This site on a nuclease-like protein from Hyphomicrobiales posed a problem of mixed charge. Its loops and strands placed many arginines beside a few carboxylates and exposed hydrophobic side chains, so a binder had to accommodate both signs of charge at close range.

Target sequence: MILAAFLALLLATPAAAQERIHALDGDTIAVGRERIRIIGLDAPETFDARCPAEKRLGDRATAAMRQMVAQGVSIERAGAKDRYRRTLARVHFRGRDVADIMIERGLAMPYDCLAGYCPRRIDWCAKLGG

Starting 69-residue minibinder: GLSIYERYYQFFLANGLEGYADAMEEVDYDAEDGPNPYLDPDDPYADPDKRARRILRNALRALRARRAA

A model of the two together, with the target as the first chain:
Amino acid sequence: MILAAFLALLLATPAAAQERIHALDGDTIAVGRERIRIIGLDAPETFDARCPAEKRLGDRATAAMRQMVAQGVSIERAGAKDRYRRTLARVHFRGRDVADIMIERGLAMPYDCLAGYCPRRIDWCAKLGG
Amino acid sequence: GLSIYERYYQFFLANGLEGYADAMEEVDYDAEDGPNPYLDPDDPYADPDKRARRILRNALRALRARRAA
Repeated sequence: MILAAFLALLLATPAAAQERIHALDGDTIAVGRERIRIIGLDAPETFDARCPAEKRLGDRATAAMRQMVAQGVSIERAGAKDRYRRTLARVHFRGRDVADIMIERGLAMPYDCLAGYCPRRIDWCAKLGG
Repeated sequence: GLSIYERYYQFFLANGLEGYADAMEEVDYDAEDGPNPYLDPDDPYADPDKRARRILRNALRALRARRAA
């Protein structure tokens, strides 16, 4: 009677299941099929690395992002996509902007586009000496 | 039919190479839609063909290393 109805309510689905979140590289994460480009940083490439030094630092940047994502991050979507259909977002780890964390750790450089003007991408191979 | 970049994309996904597939998808967009307006148009790293060859080389190296392990 009333007890059965309350039991059915208590068995209601848990809070919305989290989509699988994983890092693709140091400035890109995936949430299911959605790709998130993290605002505020340019990380060294790992899959498209031009030189061994960039690959090594890019792998470290990717590993750091993977660790933060695995421990839990929050995603603040900006409501826009880039030309590659990636969602632009700020990402926070334990209340800190992950772009700031990555830059502080020497795993990325600041990268800000203002009013459609983007700086040159970091030439990581030149910066790192190959 | 699928472009050559889309064929590489599907091949990379089928082999568990998601990061390389996503990198190749960016090349496909640049090859189809023209230069990325957020990059310096004189940036030598913006060349889609050079990027695609680099991604493919790195992916094949990774695949060989995985099979040798």

All structures were predicted, and all binding outcomes were computed from them rather than measured. Initially, the binder's second helix ran past target Leu24, Phe47 and Tyr84, the following loop reached Cys118 and Arg120, and the third helix met Asp48. Each variant was made from, and compared with, the best design so far, called the parent sequence.

The I55K variant was predicted to bind far more weakly than the parent sequence. Binder Ile55, in the third helix, had packed against target Asp48. Lysine might have paired with that carboxylate, but no reliable complex emerged, suggesting that this position needed nonpolar packing more than another positive charge.

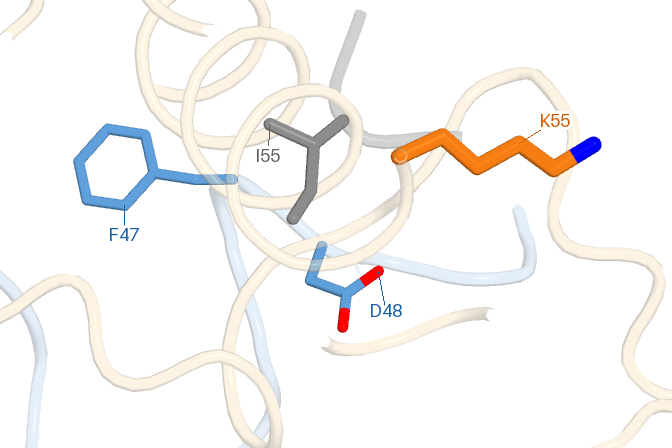
I55K is overlaid on the earlier pose near target Phe47 and Asp48, with the old side chain gray, the new one orange and target residues blue. Only one of the repeated predictions is pictured each time, with dashes for its possible hydrogen bonds; the text goes by what most predictions agree on, which may be fewer bonds.

With N36P and L39D, the modelled complex formed about as readily. In the binder's loop, Pro36 rested on target Arg83 and Tyr84 without asparagine's hydrogen bond to Tyr84, and Asp39 gave up leucine's contact with target Arg121. The binder shifted, separating its Glu18 from target His22 and Leu24 while pairing its Glu26 with target Arg35. Gains may have offset losses, and neither mutation was kept.

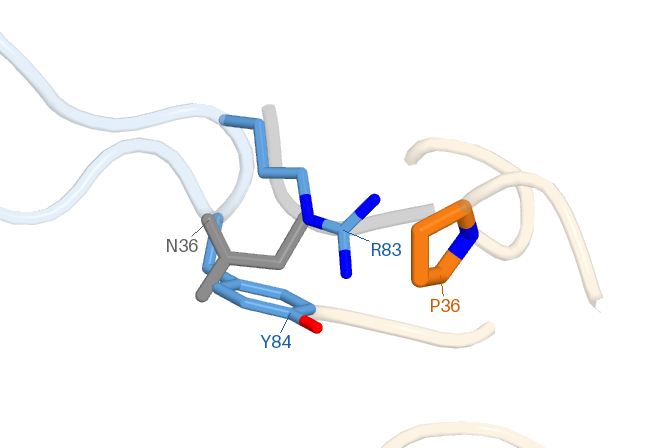
N36P is shown near target Arg83 and Tyr84, with the old binder overlaid on the new pose.

With Y38N, the binder was expected to bind more tightly. This loop position packed against target Cys118 both before and after, and binder Asp40 lost its packing on target Arg120, so the contacts did not explain the gain. A small polar side chain may have fitted the loop better than an aromatic ring. Y38N entered the parent sequence.

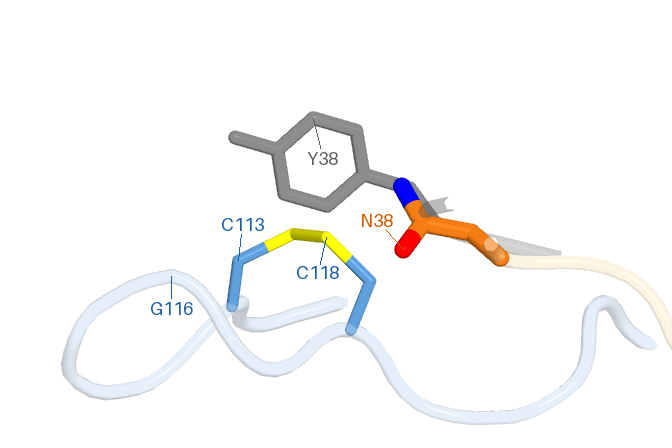
Y38N is shown near target Cys113, Gly116 and Cys118.

The variant carrying A23K and D40P outperformed the parent sequence in predicted binding. Binder Ala23, in the second helix, had only grazed target Phe47, whereas lysine formed salt bridges with target Asp25 and Glu45 and packed on Asp48, despite the nearby positive Arg86. In the loop, Pro40 traded a salt bridge with target Arg120 for packing on Asp123, and binder Pro37 gained a backbone hydrogen bond to Arg120. Placing a cation among carboxylates was a plausible benefit, although neither mutation was tested alone. Both were carried forward.

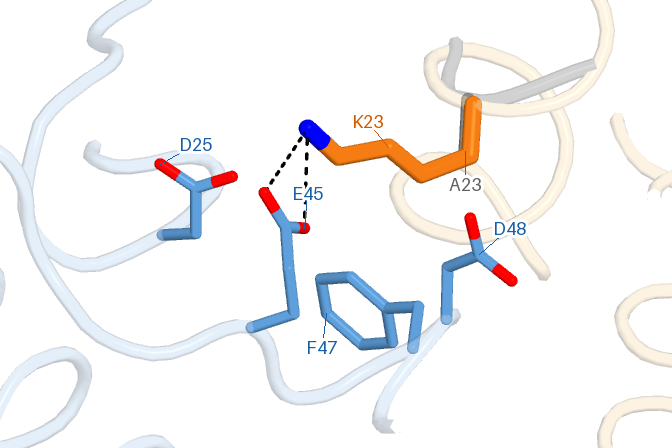
A23K is shown near target Asp25, Glu45, Phe47 and Asp48.

Upon E25Y and Y29E, the complex was predicted to form far less readily. In the second helix, binder Tyr25 made no lasting contact where glutamate had paired with target Arg35. Binder Glu29 only brushed target Arg85, where tyrosine had packed on both Tyr84 and Arg85. The broad ring may have served this surface better than a complementary charge, but either mutation could have contributed.

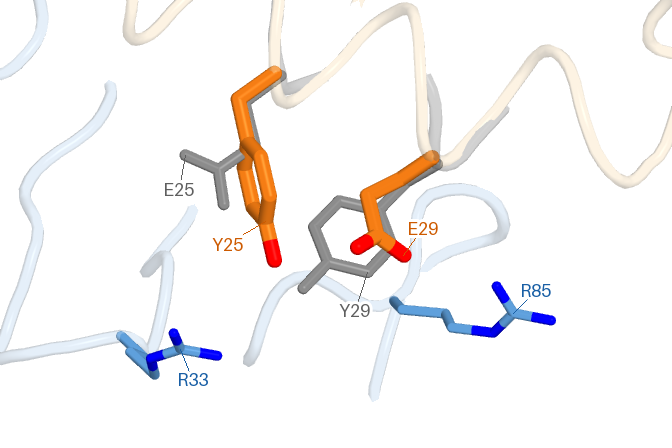
Y29E and E25Y are shown with target Arg33 and Arg85, the old binder overlaid on the new pose.

With N36D, the binder was expected to bind less tightly. Like asparagine, binder Asp36 packed on target Arg83 and hydrogen-bonded to Tyr84. The added charge yielded no salt bridge, and the unchanged contacts left the decline unexplained.

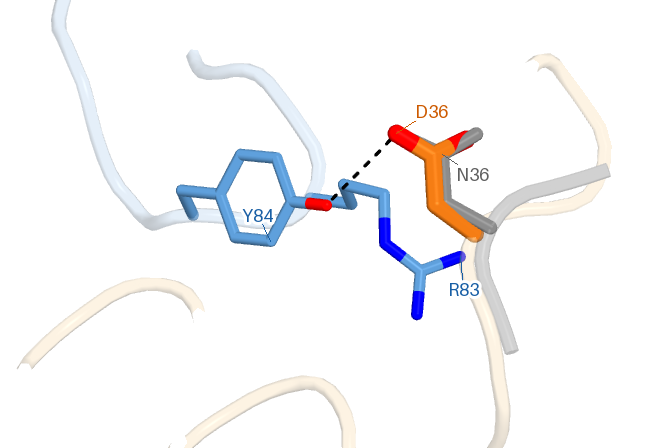
N36D is shown near target Arg83 and Tyr84.

Predicted binding of the G19D and K23R variant fell far below that of the parent sequence. Binder Asp19 pressed on target Phe47, which glycine had scarcely reached. Binder Arg23 kept the salt bridges to target Asp25 and Glu45 but lost the packing on Asp48. The pose moved, and binder Glu18 and Asp22 left target Leu24. Extra bulk at either position may have unseated the second helix.

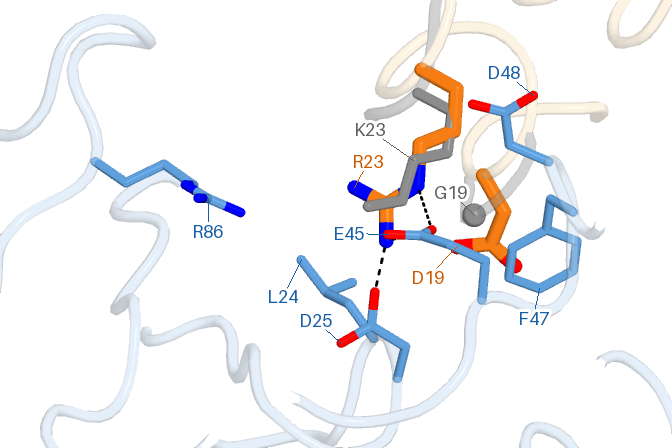
K23R and G19D are shown near target Leu24, Asp25, Glu45, Phe47, Asp48 and Arg86.

Upon D22E and D30Y, both in the second helix, the modelled complex formed less readily. Binder Glu22 still lay on target Leu24 but lost aspartate's salt bridge to Arg35. Binder Tyr30 still packed on target Tyr84, without the hydrogen bond to it or the salt bridge to Arg83. Both short carboxylates appeared well placed for their polar partners, though their contributions were not separated.

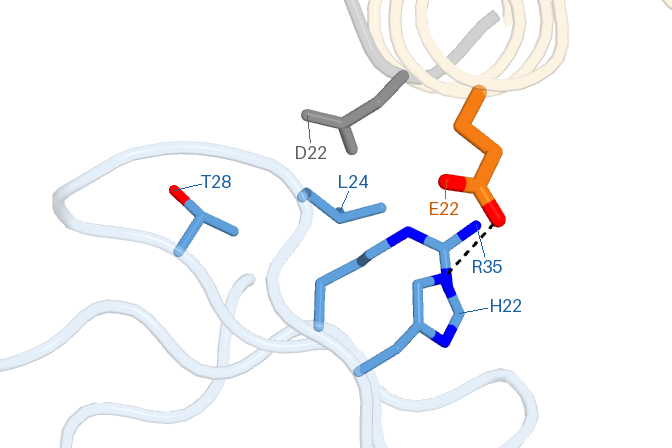
D22E is shown near target His22, Leu24, Thr28 and Arg35.

With K23Y and E25M, the binder was expected to bind much less tightly. Binder Tyr23 packed on target Phe47 but offered Asp25 and Glu45 only neutral hydrogen bonds in place of salt bridges. Binder Met25 lost glutamate's pairing with target Arg35. The pose shifted, and binder Glu18 and Asp22 came away from target Leu24. Added aromatic packing apparently could not offset these losses.

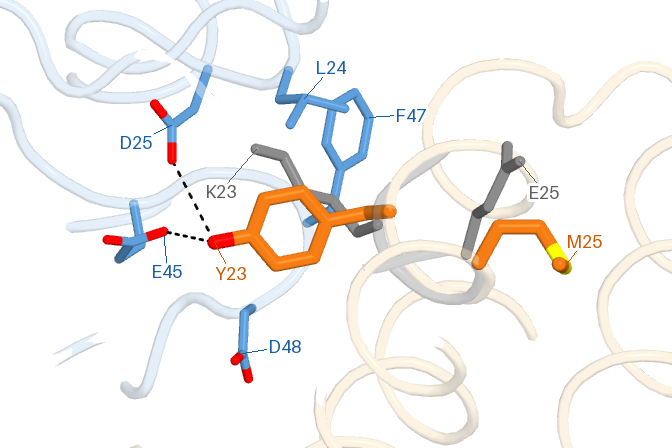
K23Y and E25M are shown near target Leu24, Asp25, Glu45, Phe47 and Asp48, with the old binder overlaid on the new pose.

The variant with E18S and R51K was predicted to underperform the parent sequence by a wide margin. Binder Glu18, early in the second helix, had hydrogen-bonded to target His22 and packed on His22 and Leu24, while the shorter serine held neither. In the third helix, binder Lys51 touched target Asp48 without arginine's salt bridge. Either loss could have mattered, and conserving the charge had not conserved the ion pair.

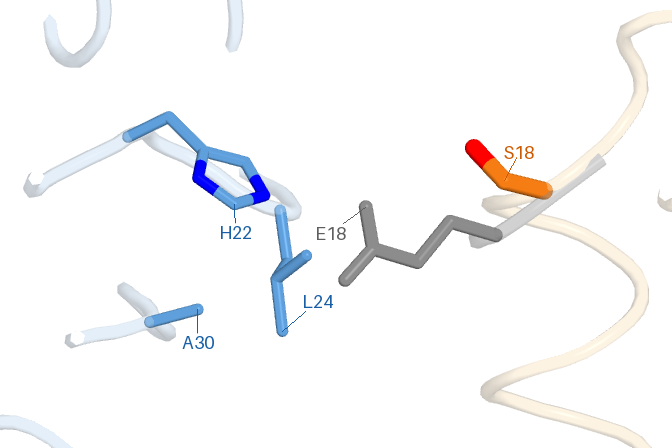
E18S is shown near target His22, Leu24 and Ala30.

Upon Y20F, the complex was predicted to form about as readily. Either ring at this position in the binder's second helix packed on target Phe47, which suggested that the hydroxyl added little. The parent sequence retained tyrosine.

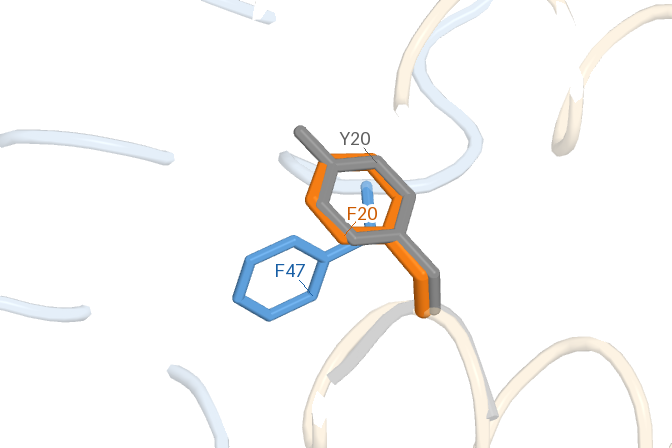
Y20F is shown beside target Phe47.

With I4R and Y20F together, the binder was expected to bind about as tightly. Binder Phe20 again met target Phe47, and position 4, in the first helix, made no persistent target contact as isoleucine or arginine. That position appeared to matter little to the interface, and neither mutation was adopted.

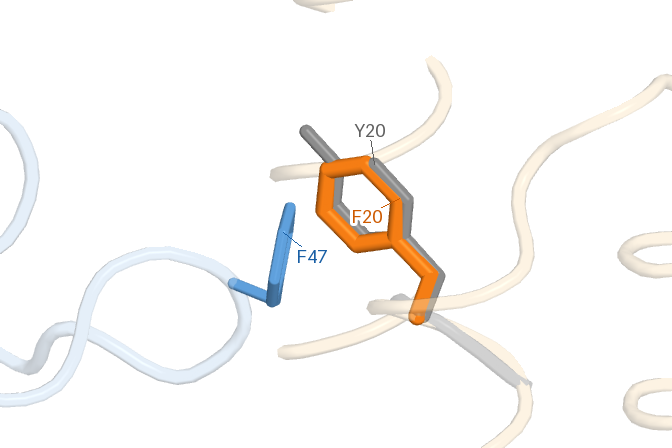
Y20F, from the variant also carrying I4R, is shown beside target Phe47.

The E25H and R54I variant paralleled the parent sequence in computed binding. Binder His25 lost the salt bridge to target Arg35. In the third helix, binder Ile54 replaced a salt bridge to target Asp48 with packing and removed a positive charge from beside target Arg50. Both ion pairs therefore seemed dispensable, at least where relief of repulsion might compensate. The parent sequence was unchanged.

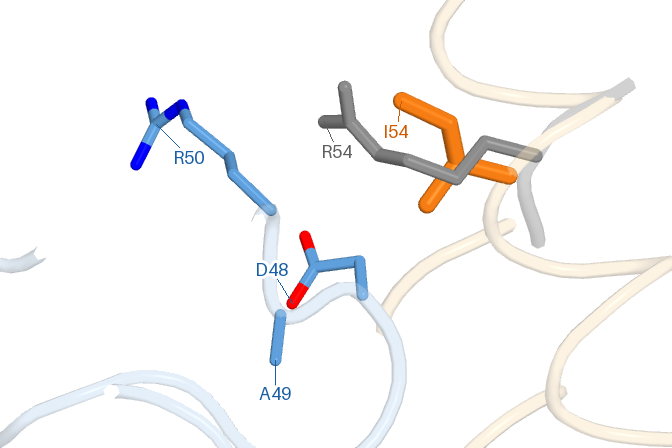
R54I is shown near target Asp48, Ala49 and Arg50.

Upon Y20I and N36E, predicted complex formation became far poorer. No dependable pose remained to show what replaced binder Tyr20's packing on target Phe47, or binder Asn36's contacts with target Arg83 and Tyr84. Loss of the ring was a plausible cause, but so was the longer, charged side chain in the loop.

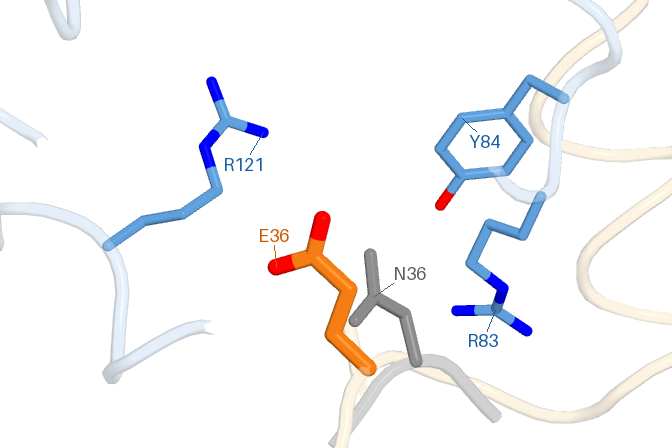
N36E is shown near target Arg83, Tyr84 and Arg121.

With N38G, the binder was expected to bind less tightly. Binder Asn38 had packed on target Cys118 and Pro119 and shared a backbone hydrogen bond with Arg121. Glycine only skimmed target Arg120, and its loop neighbours also lost contacts. Since asparagine had beaten both tyrosine and glycine, a modest side chain probably steadied this loop best.

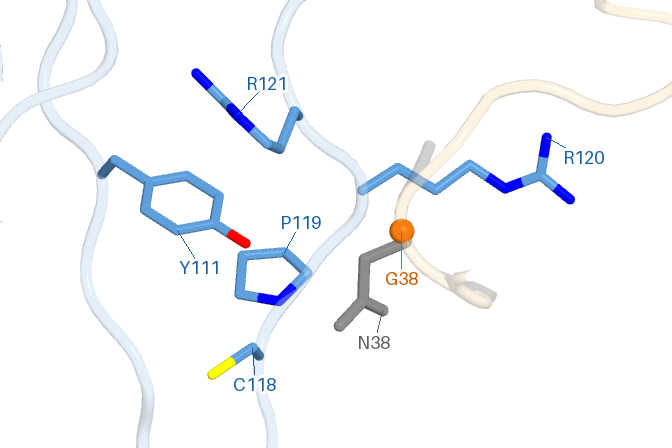
N38G is shown near target Tyr111, Cys118, Pro119, Arg120 and Arg121.

The D30Y and P40E variant fell well short of the parent sequence in predicted binding. Binder Tyr30 packed along target Tyr84, Arg85 and Arg86 and hydrogen-bonded to their backbone, but the salt bridge to Arg83 disappeared. Binder Glu40 lost proline's contact with target Asp123 and hardly reached Arg120. The pose shifted, pulling binder Glu18 off target His22 and Leu24, so the ring's new contacts may have come at the expense of the helix's placement.

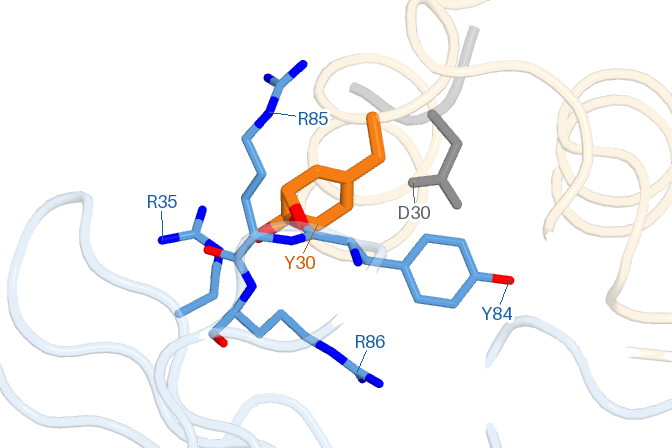
D30Y is shown near target Arg35, Tyr84, Arg85 and Arg86, with the old binder overlaid on the new pose.

Upon N36D and Y45D, the modelled complex formed more readily. Binder Asp36 kept its packing on target Arg83 but lost the hydrogen bond to Tyr84. In the same loop, Asp45 gave up tyrosine's contacts with target Asp48 and Arg50 and sat near the like-charged Asp48. Meanwhile, binder Arg54 gained a hydrogen bond to the Asp48 backbone and packing on Arg50. Because N36D alone had been unfavorable, the gain probably depended on Y45D, perhaps by making room for Arg54, although the contacts explained it poorly. Both mutations joined the parent sequence.

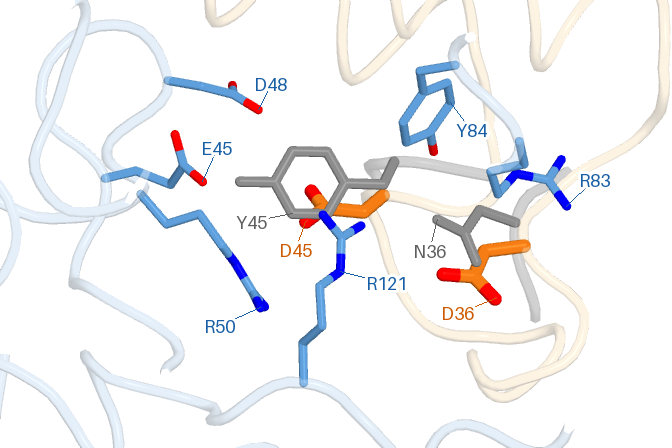
Y45D and N36D are shown near target Glu45, Asp48, Arg50, Arg83, Tyr84 and Arg121.

With G19M and K23Y, the binder was expected to bind far less tightly, and no trustworthy pose was obtained. Methionine added bulk where binder Gly19 had skirted target Phe47, and tyrosine removed the charge that binder Lys23 had offered target Asp25 and Glu45. Crowding, lost charge pairing or both may have been responsible.

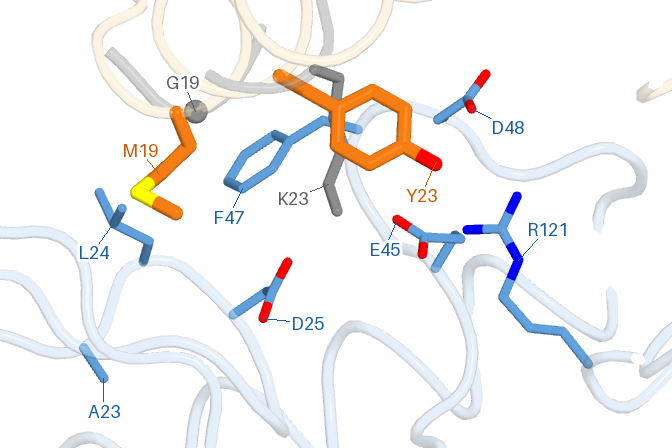
K23Y and G19M are overlaid on the earlier pose near target Ala23, Leu24, Asp25, Glu45, Phe47, Asp48 and Arg121.

The best design overall carried A23K, N36D, Y38N, D40P and Y45D. It was predicted to bind far better than the starting design, with a confidently modelled interface.

Final sequence: GLSIYERYYQFFLANGLEGYADKMEEVDYDAEDGPDPNLPPDDPDADPDKRARRILRNALRALRARRAA

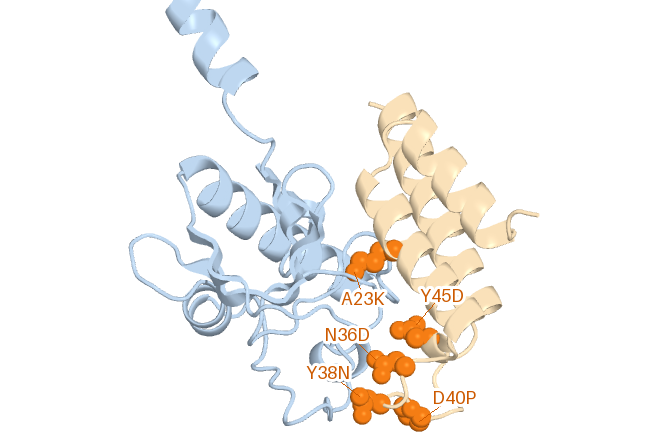
The final complex is shown with the target pale blue, the binder pale orange and the side chains that differ from the start as orange spheres.

The predictions favored a second helix that matched the target's charges locally. The binder's Lys23 faced target Asp25 and Glu45, while its Asp22, Glu26, Asp30 and Asp33 paired with target Arg35, Arg86, Arg83 and Arg85, respectively. Binder Glu18 lay against target His22 and Leu24, a tyrosine or phenylalanine at binder position 20 covered target Phe47, and binder Tyr29 covered target Tyr84 and Arg85. Much of this support came from paired mutations or retained contacts, so individual contributions remained uncertain.

Beyond that helix, the predictions favored asparagine at binder position 38 against target Cys118, and nonpolar Ile55 beside Arg51 to meet target Asp48. Binder Pro40 and Asp45 were supported only in combination with other mutations, while positions 4, 25 and 54 seemed more tolerant. The clearest substitutions to avoid were lysine at binder position 55 and glycine at 38. Variants that enlarged Gly19, replaced Lys23 or put tyrosine at position 30 also consistently fared worse, always alongside another mutation. A charge placed near an opposite one was not sufficient for better predicted binding, and the size and reach of the side chain appeared to matter as well.